Interviewer: The target is the phosphocarrier protein HPr from Burkholderiaceae.

Target sequence: MATVVYFEVGAVWSQSGAYAARDALVETARRFDSDILLIANGRRGNAKDGMAISSLQVRRGTSAQVLASGPDEEAALRALLPLLQEG

Starting minibinder: SNKKIIVSLKLGGLTIIKVFSKKELRKLYGEKAEVTQEEAQEVFEETYKAYRKEYEKNRKKIEENVEAYIKFARKLQKEFERRLRKFIKRKSQ

Here is the predicted structure of the unmutated complex.
């Protein structure tokens, strides 16, 4: 069972504060049992891995998908989507 | 307050969600694009009906393989956007 959400990345991800946004995303993602994958720019990365997220090089307006699969996938997405769309 | 349009479908073991911001709708469909949550959802569901046989034929592959899932979902999303654009044009003056 899995849920995928298509969205545009928020403005905070294009600013010098993007490291804080990444760190908040990773910290939040690690609280859920589900596998969580962020997909953007032809790449994908484990949302619980900050280096993987940084390698995606997302910025404001990037068309992205987040896939969550696990027992708490809906709760995970509810918590993560605002962080990804912030700004 | 956020003025976001959220459409969703459950396809057996998968859920596909598309979120539109107001800015994205204007960019894609024009500055005067007006669509309600209910209208967008209906268009999304009707779009799926057009791809129902393809999904059922490939269900196992799509549900077990991320690349296959993404490819099918992109196809569905592309057709949805085409139909939504037509709906908005017909509705607008």
């Amino acid at each position: 069972m899995a849920t995928v959400v298509y969205f545009e990345v928020g403005a905070v991800w294009s600013q010098s504060g993007a490291y804080a946004a990444r760190d908040a995303l990773v910290e939040t993602a690690r609280r859920f049992d589900s596998d969580i994958l962020l997909i953007a720019n032809g790449r994908r990365g484990n949302a619980k891995d900050g280096m993987a997220i940084s390698s995606l090089q997302v910025r404001r307006g990037t068309s992205a998908q987040v896939l969550a699969s696990g027992p708490d996938e809906e709760a995970a997405l509810r918590a993560l989507l605002p962080l990804l769309q912030e700004g | 307050s956020n003025k976001k349009i959220i459409v969703s479908l459950k396809l057996g073991g998968l859920t596909i969600i598309k979120v539109f911001s107001k800015k994205e709708l204007r960019k894609l469909y024009g500055e005067k694009a007006e669509v309600t949550q209910e209208e967008a959802q209906e268009v999304f569901e009707e779009t799926y009906k057009a791809y129902r046989k393809e999904y059922e034929k490939n269900r196992k592959k799509i549900e077990e393989n991320v690349e296959a899932y993404i490819k099918f979902a992109r196809k569905l999303q592309k057709e949805f956007e085409r139909r939504l654009r037509k709906f908005i044009k017909r509705k607008s003056q």

Designer: All structures and effects on binding here are computed predictions, not measurements.

Interviewer: What happens when the binder takes I17L and V66L?

Designer: It is predicted to bind worse, so the start remains the incumbent. Binder Ile17, on strand 2, makes backbone hydrogen bonds with target Val4 and Tyr6 and rests against target Thr3 and Val5. Binder Val66, on helix 3, only grazes the target. The mutant has no reliable pose, and either change could be responsible.

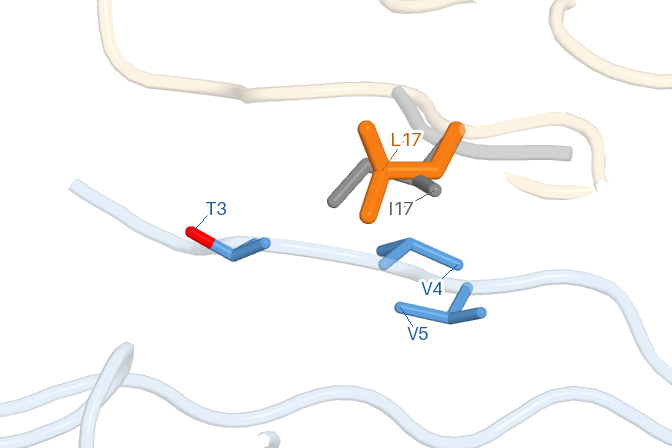
I17L near target Thr3, Val4 and Val5, with the old side chain gray, the new one orange and target residues blue. Dashes in these pictures mark polar contacts in a single prediction; the discussion ignores those that don't recur across predictions.

Interviewer: What about T15S, E24G and I70R?

Designer: Computed binding goes up, and this becomes the incumbent. Binder Glu24, on helix 1, sat close to target Glu8, so glycine may relieve repulsion between negative charges. Binder Ser15 keeps threonine's strand pairing with target Ala2 and Val4. On helix 3, binder Arg70 retains the contact with target Ile39 and adds target Leu67, though it lies near the target's positive Arg44. No single change can take the credit.

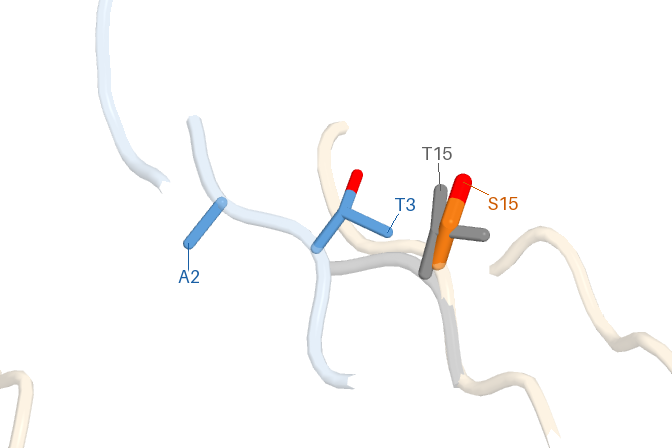
T15S beside target Ala2 and Thr3.

Interviewer: And L14V with K27H?

Designer: That mutant is predicted to bind far worse and is dropped. Binder Leu14, on strand 2, only brushes target Met1 and Ala2, as binder Lys27, on helix 1, does target Gly61. Such light contacts don't explain the loss, and the mutant's placement is uncertain.

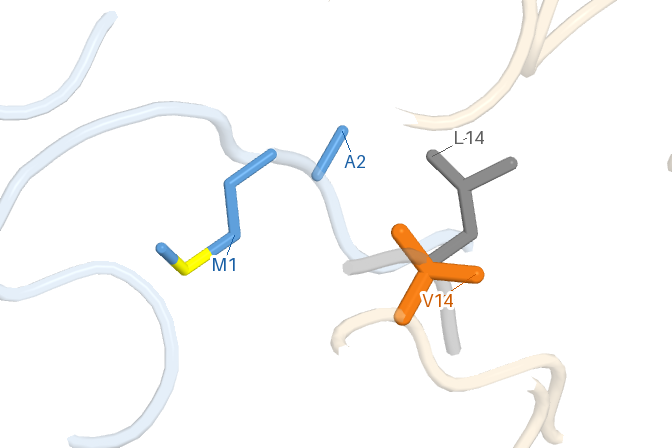
L14V beside target Met1 and Ala2.

Interviewer: How do S15A and K27A fare?

Designer: Computed binding goes down sharply, so neither stays. Binder Ser15 pairs with the target strand and touches its Thr3. Alanine favors helices and might weaken that pairing, but there is no dependable pose to check, and binder Lys27 is replaced too.

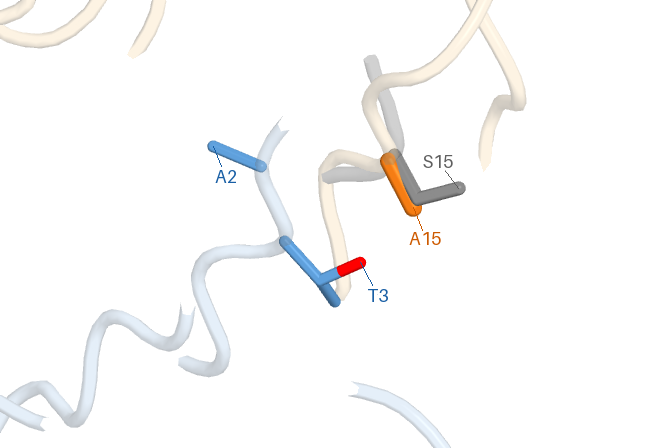
S15A overlaid on the incumbent's pose, with target Ala2 and Thr3.

Interviewer: What do S15M, V19K and A73I do?

Designer: They send computed binding far down, and the incumbent stands. Binder Val19 pairs with the backbone of target Tyr6, while binder Ala73, on helix 3, lies just within reach of target Val4 and Tyr6. A charge on the strand or more bulk at 15 or 73 could disturb the fit, though the new contacts cannot be trusted.

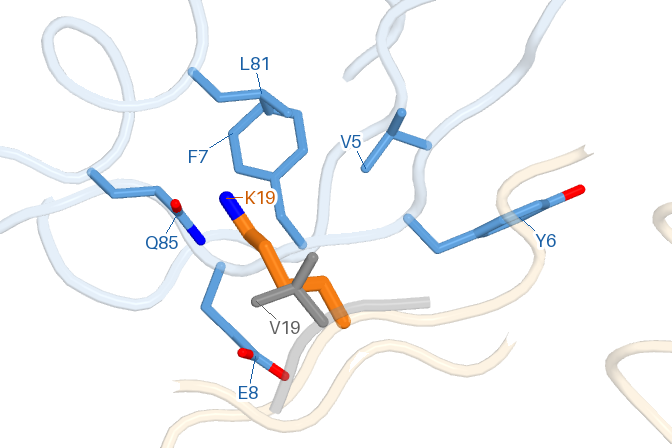
V19K overlaid on the incumbent's pose, with target Val5 to Glu8, Leu81 and Gln85.

Interviewer: What about L14V, L28R and R70Q?

Designer: This one is also predicted to bind far worse and is set aside, with no clear pose. It replaces the arginine that lay against target Ile39 and Leu67. Binder Leu28, on helix 1, has no consistent target contact, so any effect there may be on the fold. Both mutants containing L14V fare badly, but neither isolates it.

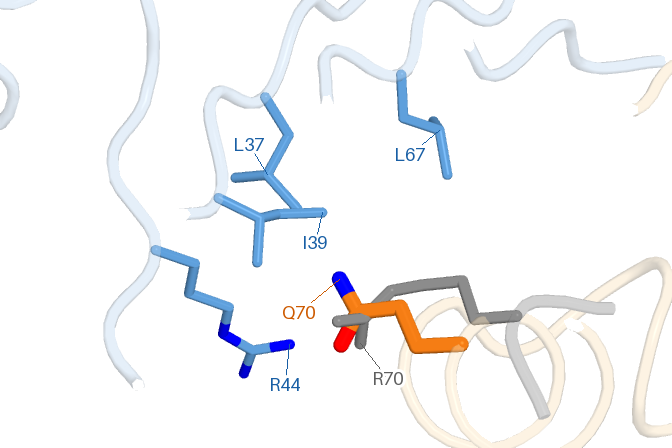
R70Q among target Leu37, Ile39, Arg44 and Leu67.

Interviewer: And R70A, A73R and Q77R, all on helix 3?

Designer: Computed binding goes down steeply, and none is kept. Alanine probably cannot reach the patch that binder Arg70 covered. Binder Ala73 and Gln77 both face target Tyr6, where arginines might be crowded. Without a settled pose, that remains inference.

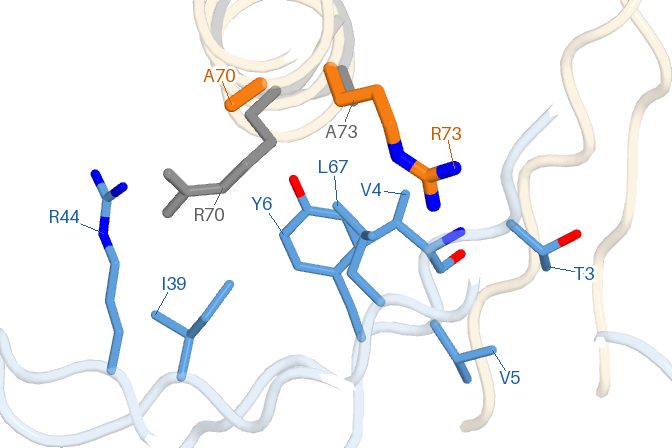
R70A and A73R overlaid on the incumbent's pose, with target Thr3 to Tyr6, Ile39, Arg44 and Leu67.

Interviewer: How does E67D with Q77F compare?

Designer: It is predicted to bind worse, so the incumbent stays. Binder Glu67, on helix 3, forms a salt bridge with target Arg44, which the shorter aspartate may struggle to reach. Phenylalanine could also fit less well than glutamine against target Tyr6. The modelled complex is too uncertain to tell.

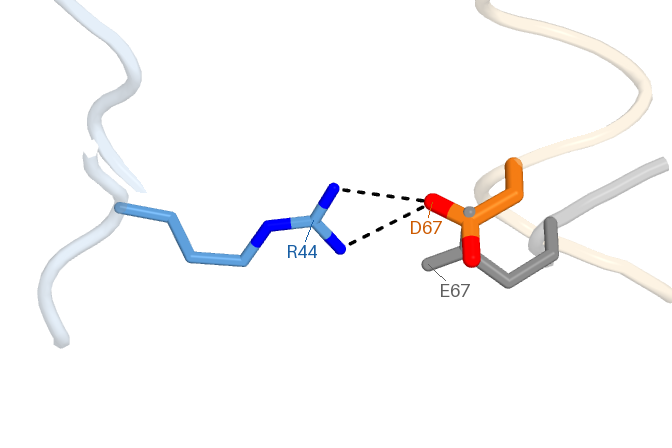
E67D beside target Arg44.

Interviewer: What comes of S15L, E67Y and R70V?

Designer: A large fall in computed binding, so all are discarded. Tyrosine lacks the charge for the salt bridge with target Arg44, valine has less reach toward target Ile39 and Leu67, and leucine adds bulk by target Thr3. Any of these could matter, and no convincing pose emerges.

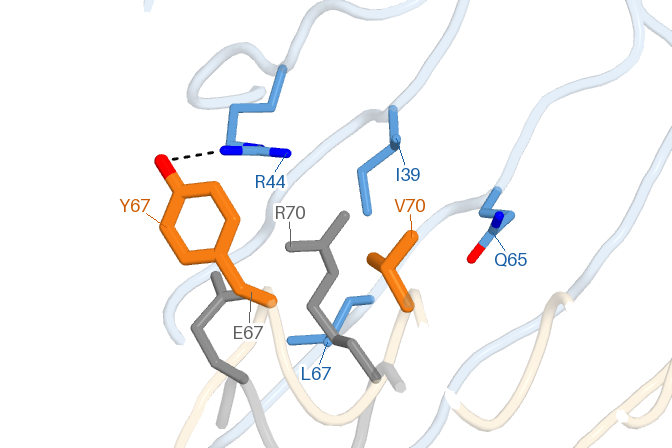
R70V and E67Y among target Ile39, Arg44, Gln65 and Leu67.

Interviewer: And K27E alone?

Designer: Computed binding goes down, so binder Lys27 stays. Its faint contact with target Gly61 doesn't explain this, and the mutant cannot be placed reliably. Still, every mutant replacing this lysine fares worse, so its positive charge may be useful.

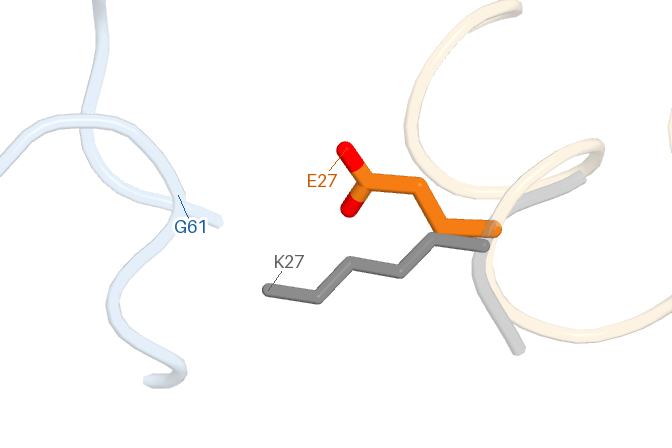
K27E beside target Gly61.

Interviewer: What does R74N do?

Designer: It is predicted to bind far better and becomes the incumbent. Binder Arg74, on helix 3, hydrogen-bonded to target Tyr6 through its backbone. Asparagine keeps that bond and adds side-chain hydrogen bonds to target Tyr6 and Gln65. Binder Arg70 now also bonds to that glutamine, and binder Ala73 packs against and bonds to the tyrosine. The compact amide may let the helix settle more snugly.

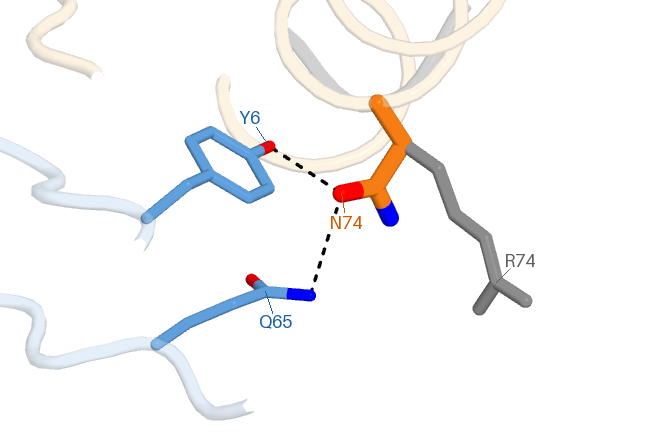
R74N beside target Tyr6 and Gln65.

Interviewer: How about S15T with V19I?

Designer: Computed binding goes up, and both are carried forward. Binder Thr15, the starting residue, makes the same contacts as serine. Binder Ile19 keeps its pairing with target Tyr6 and adds packing against target Val5. Neighboring contacts shift, with binder Ser21 bonding to target Glu8 and binder Val66 meeting target Leu67. Both new residues are beta-branched, which suits a strand, but their contributions can't be separated.

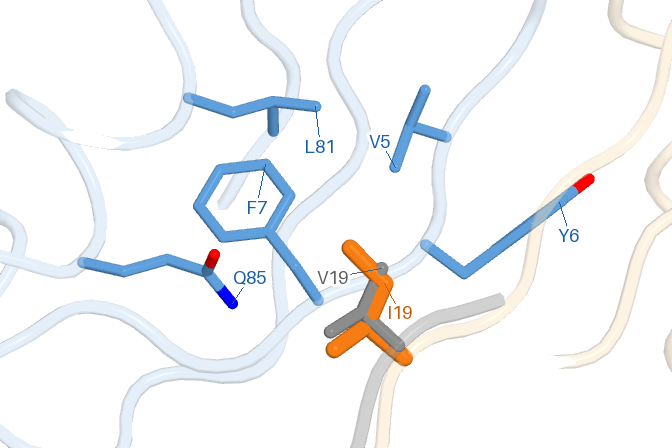
V19I among target Val5, Tyr6, Phe7, Leu81 and Gln85.

Interviewer: What happens with I17W and R70T?

Designer: The mutant is predicted to bind far worse and is dropped. Binder Trp17 keeps the strand pairing and reaches beyond target Val5 to target Thr3, Glu74, Leu77, Arg78 and Leu81. Binder Thr70, however, loses arginine's hold on target Ile39 and Leu67. That loss may outweigh the extra packing, or tryptophan itself may strain the fit.

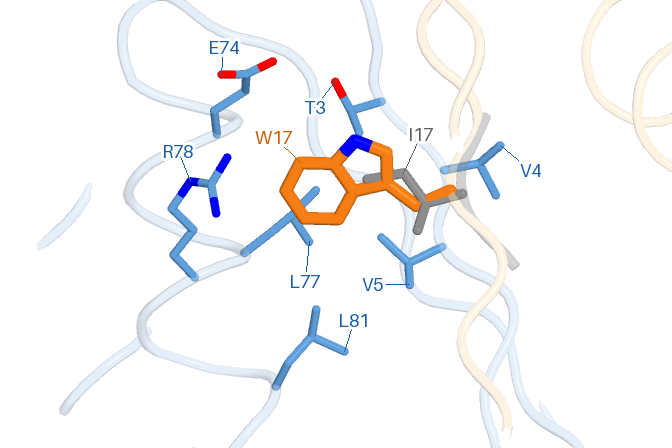
I17W among target Thr3 to Val5, Glu74, Leu77, Arg78 and Leu81.

Interviewer: And Q77R by itself?

Designer: Computed binding is about the same, so binder Gln77 stays. Either side chain lies against target Tyr6, which suggests that R70A or A73R drove the earlier fall. Binder Asn74 loses its side-chain bonds to target Tyr6 and Gln65 here, so those bonds may not be the whole benefit of R74N.

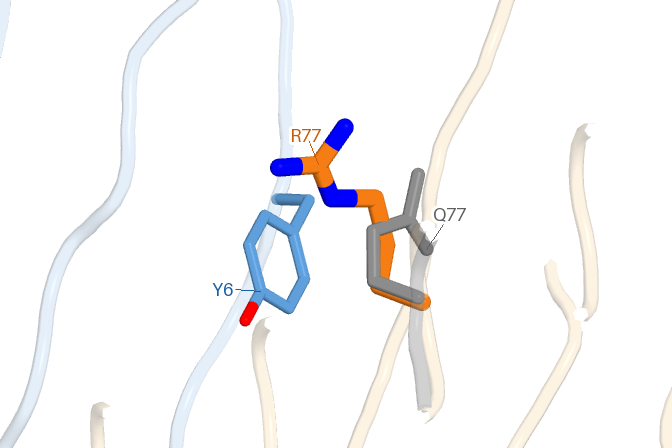
Q77R beside target Tyr6.

Interviewer: What about K4L, I19L and R70M?

Designer: Together they are predicted to bind worse, and the incumbent holds. Binder position 4, on strand 1, skims target Gln85 either way. Binder Leu19 adds contacts with target Phe7 and Leu81, while binder Met70 touches target Val4, Ile39 and Gln65 but leaves target Leu67. Hydrogen bonds to target Glu8 and Met1 disappear, though one to target Val4 forms. Shape may matter more than added hydrophobic contact.

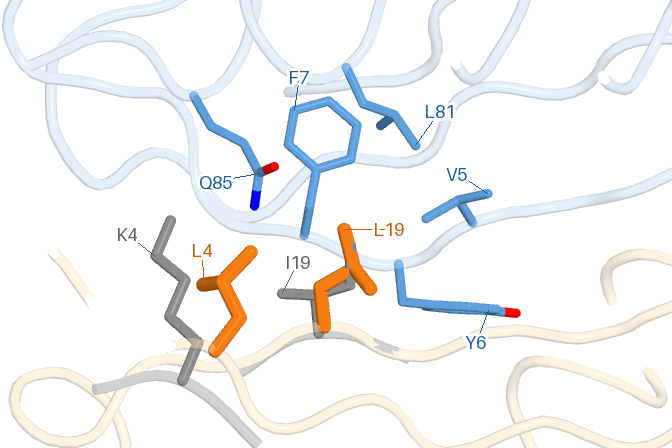
I19L and K4L with target Val5, Tyr6, Phe7, Leu81 and Gln85.

Interviewer: How does Y69F fare?

Designer: Computed binding goes up, making it the incumbent. Binder Tyr69, on helix 3, lay against target Met1 and Ala2 and bonded to that methionine's backbone. Phenylalanine instead sits against target Ala2, Val4 and Leu67. Losing the hydroxyl plausibly lets the ring move into this nonpolar patch.

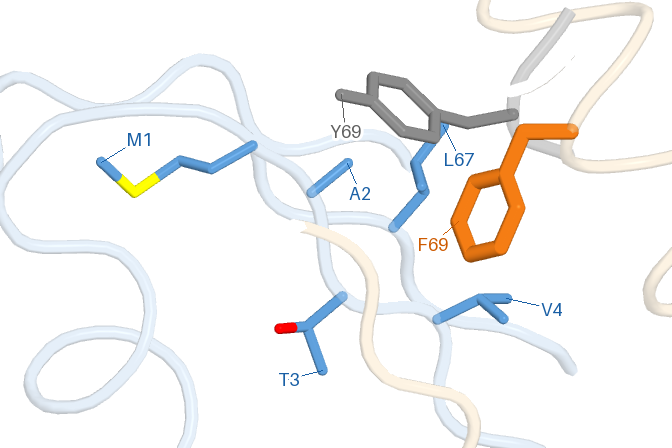
Y69F among target Met1 to Val4 and Leu67.

Interviewer: Which design is best overall?

Designer: That one, which is predicted to bind far better than the start. It carries V19I, E24G, Y69F, I70R and R74N.

Final sequence: SNKKIIVSLKLGGLTIIKIFSKKGLRKLYGEKAEVTQEEAQEVFEETYKAYRKEYEKNRKKIEENVEAFRKFANKLQKEFERRLRKFIKRKSQ

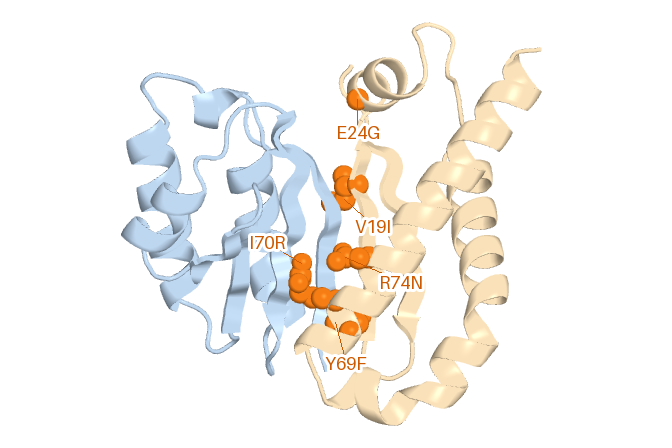
The final complex, with the target pale blue, the binder pale orange and side chains that differ from the start as orange spheres.

Interviewer: What does this target want from a binder?

Designer: The predictions favor backbone pairing from binder positions 13, 15, 17 and 19 to target Ala2, Val4 and Tyr6, with beta-branched side chains along the strand: Thr15, Ile17 and Ile19.

On the binder's helix 3, they favor glutamate at 67 opposite target Arg44, a nonpolar ring at 69 against target Val4 and Leu67, and a long arginine at 70 across target Ile39 and Leu67. Around target Tyr6, they favor the binder's small Ala73 and compact, polar Asn74, with glutamine or arginine at 77.

They suggest avoiding negative charge at binder position 27 and, less certainly, at 24 near target Glu8. Bulk at 17 or 73, lysine at 19, valine at 14 and shorter side chains at 67 or 70 also look unfavorable, though each appears only alongside other changes.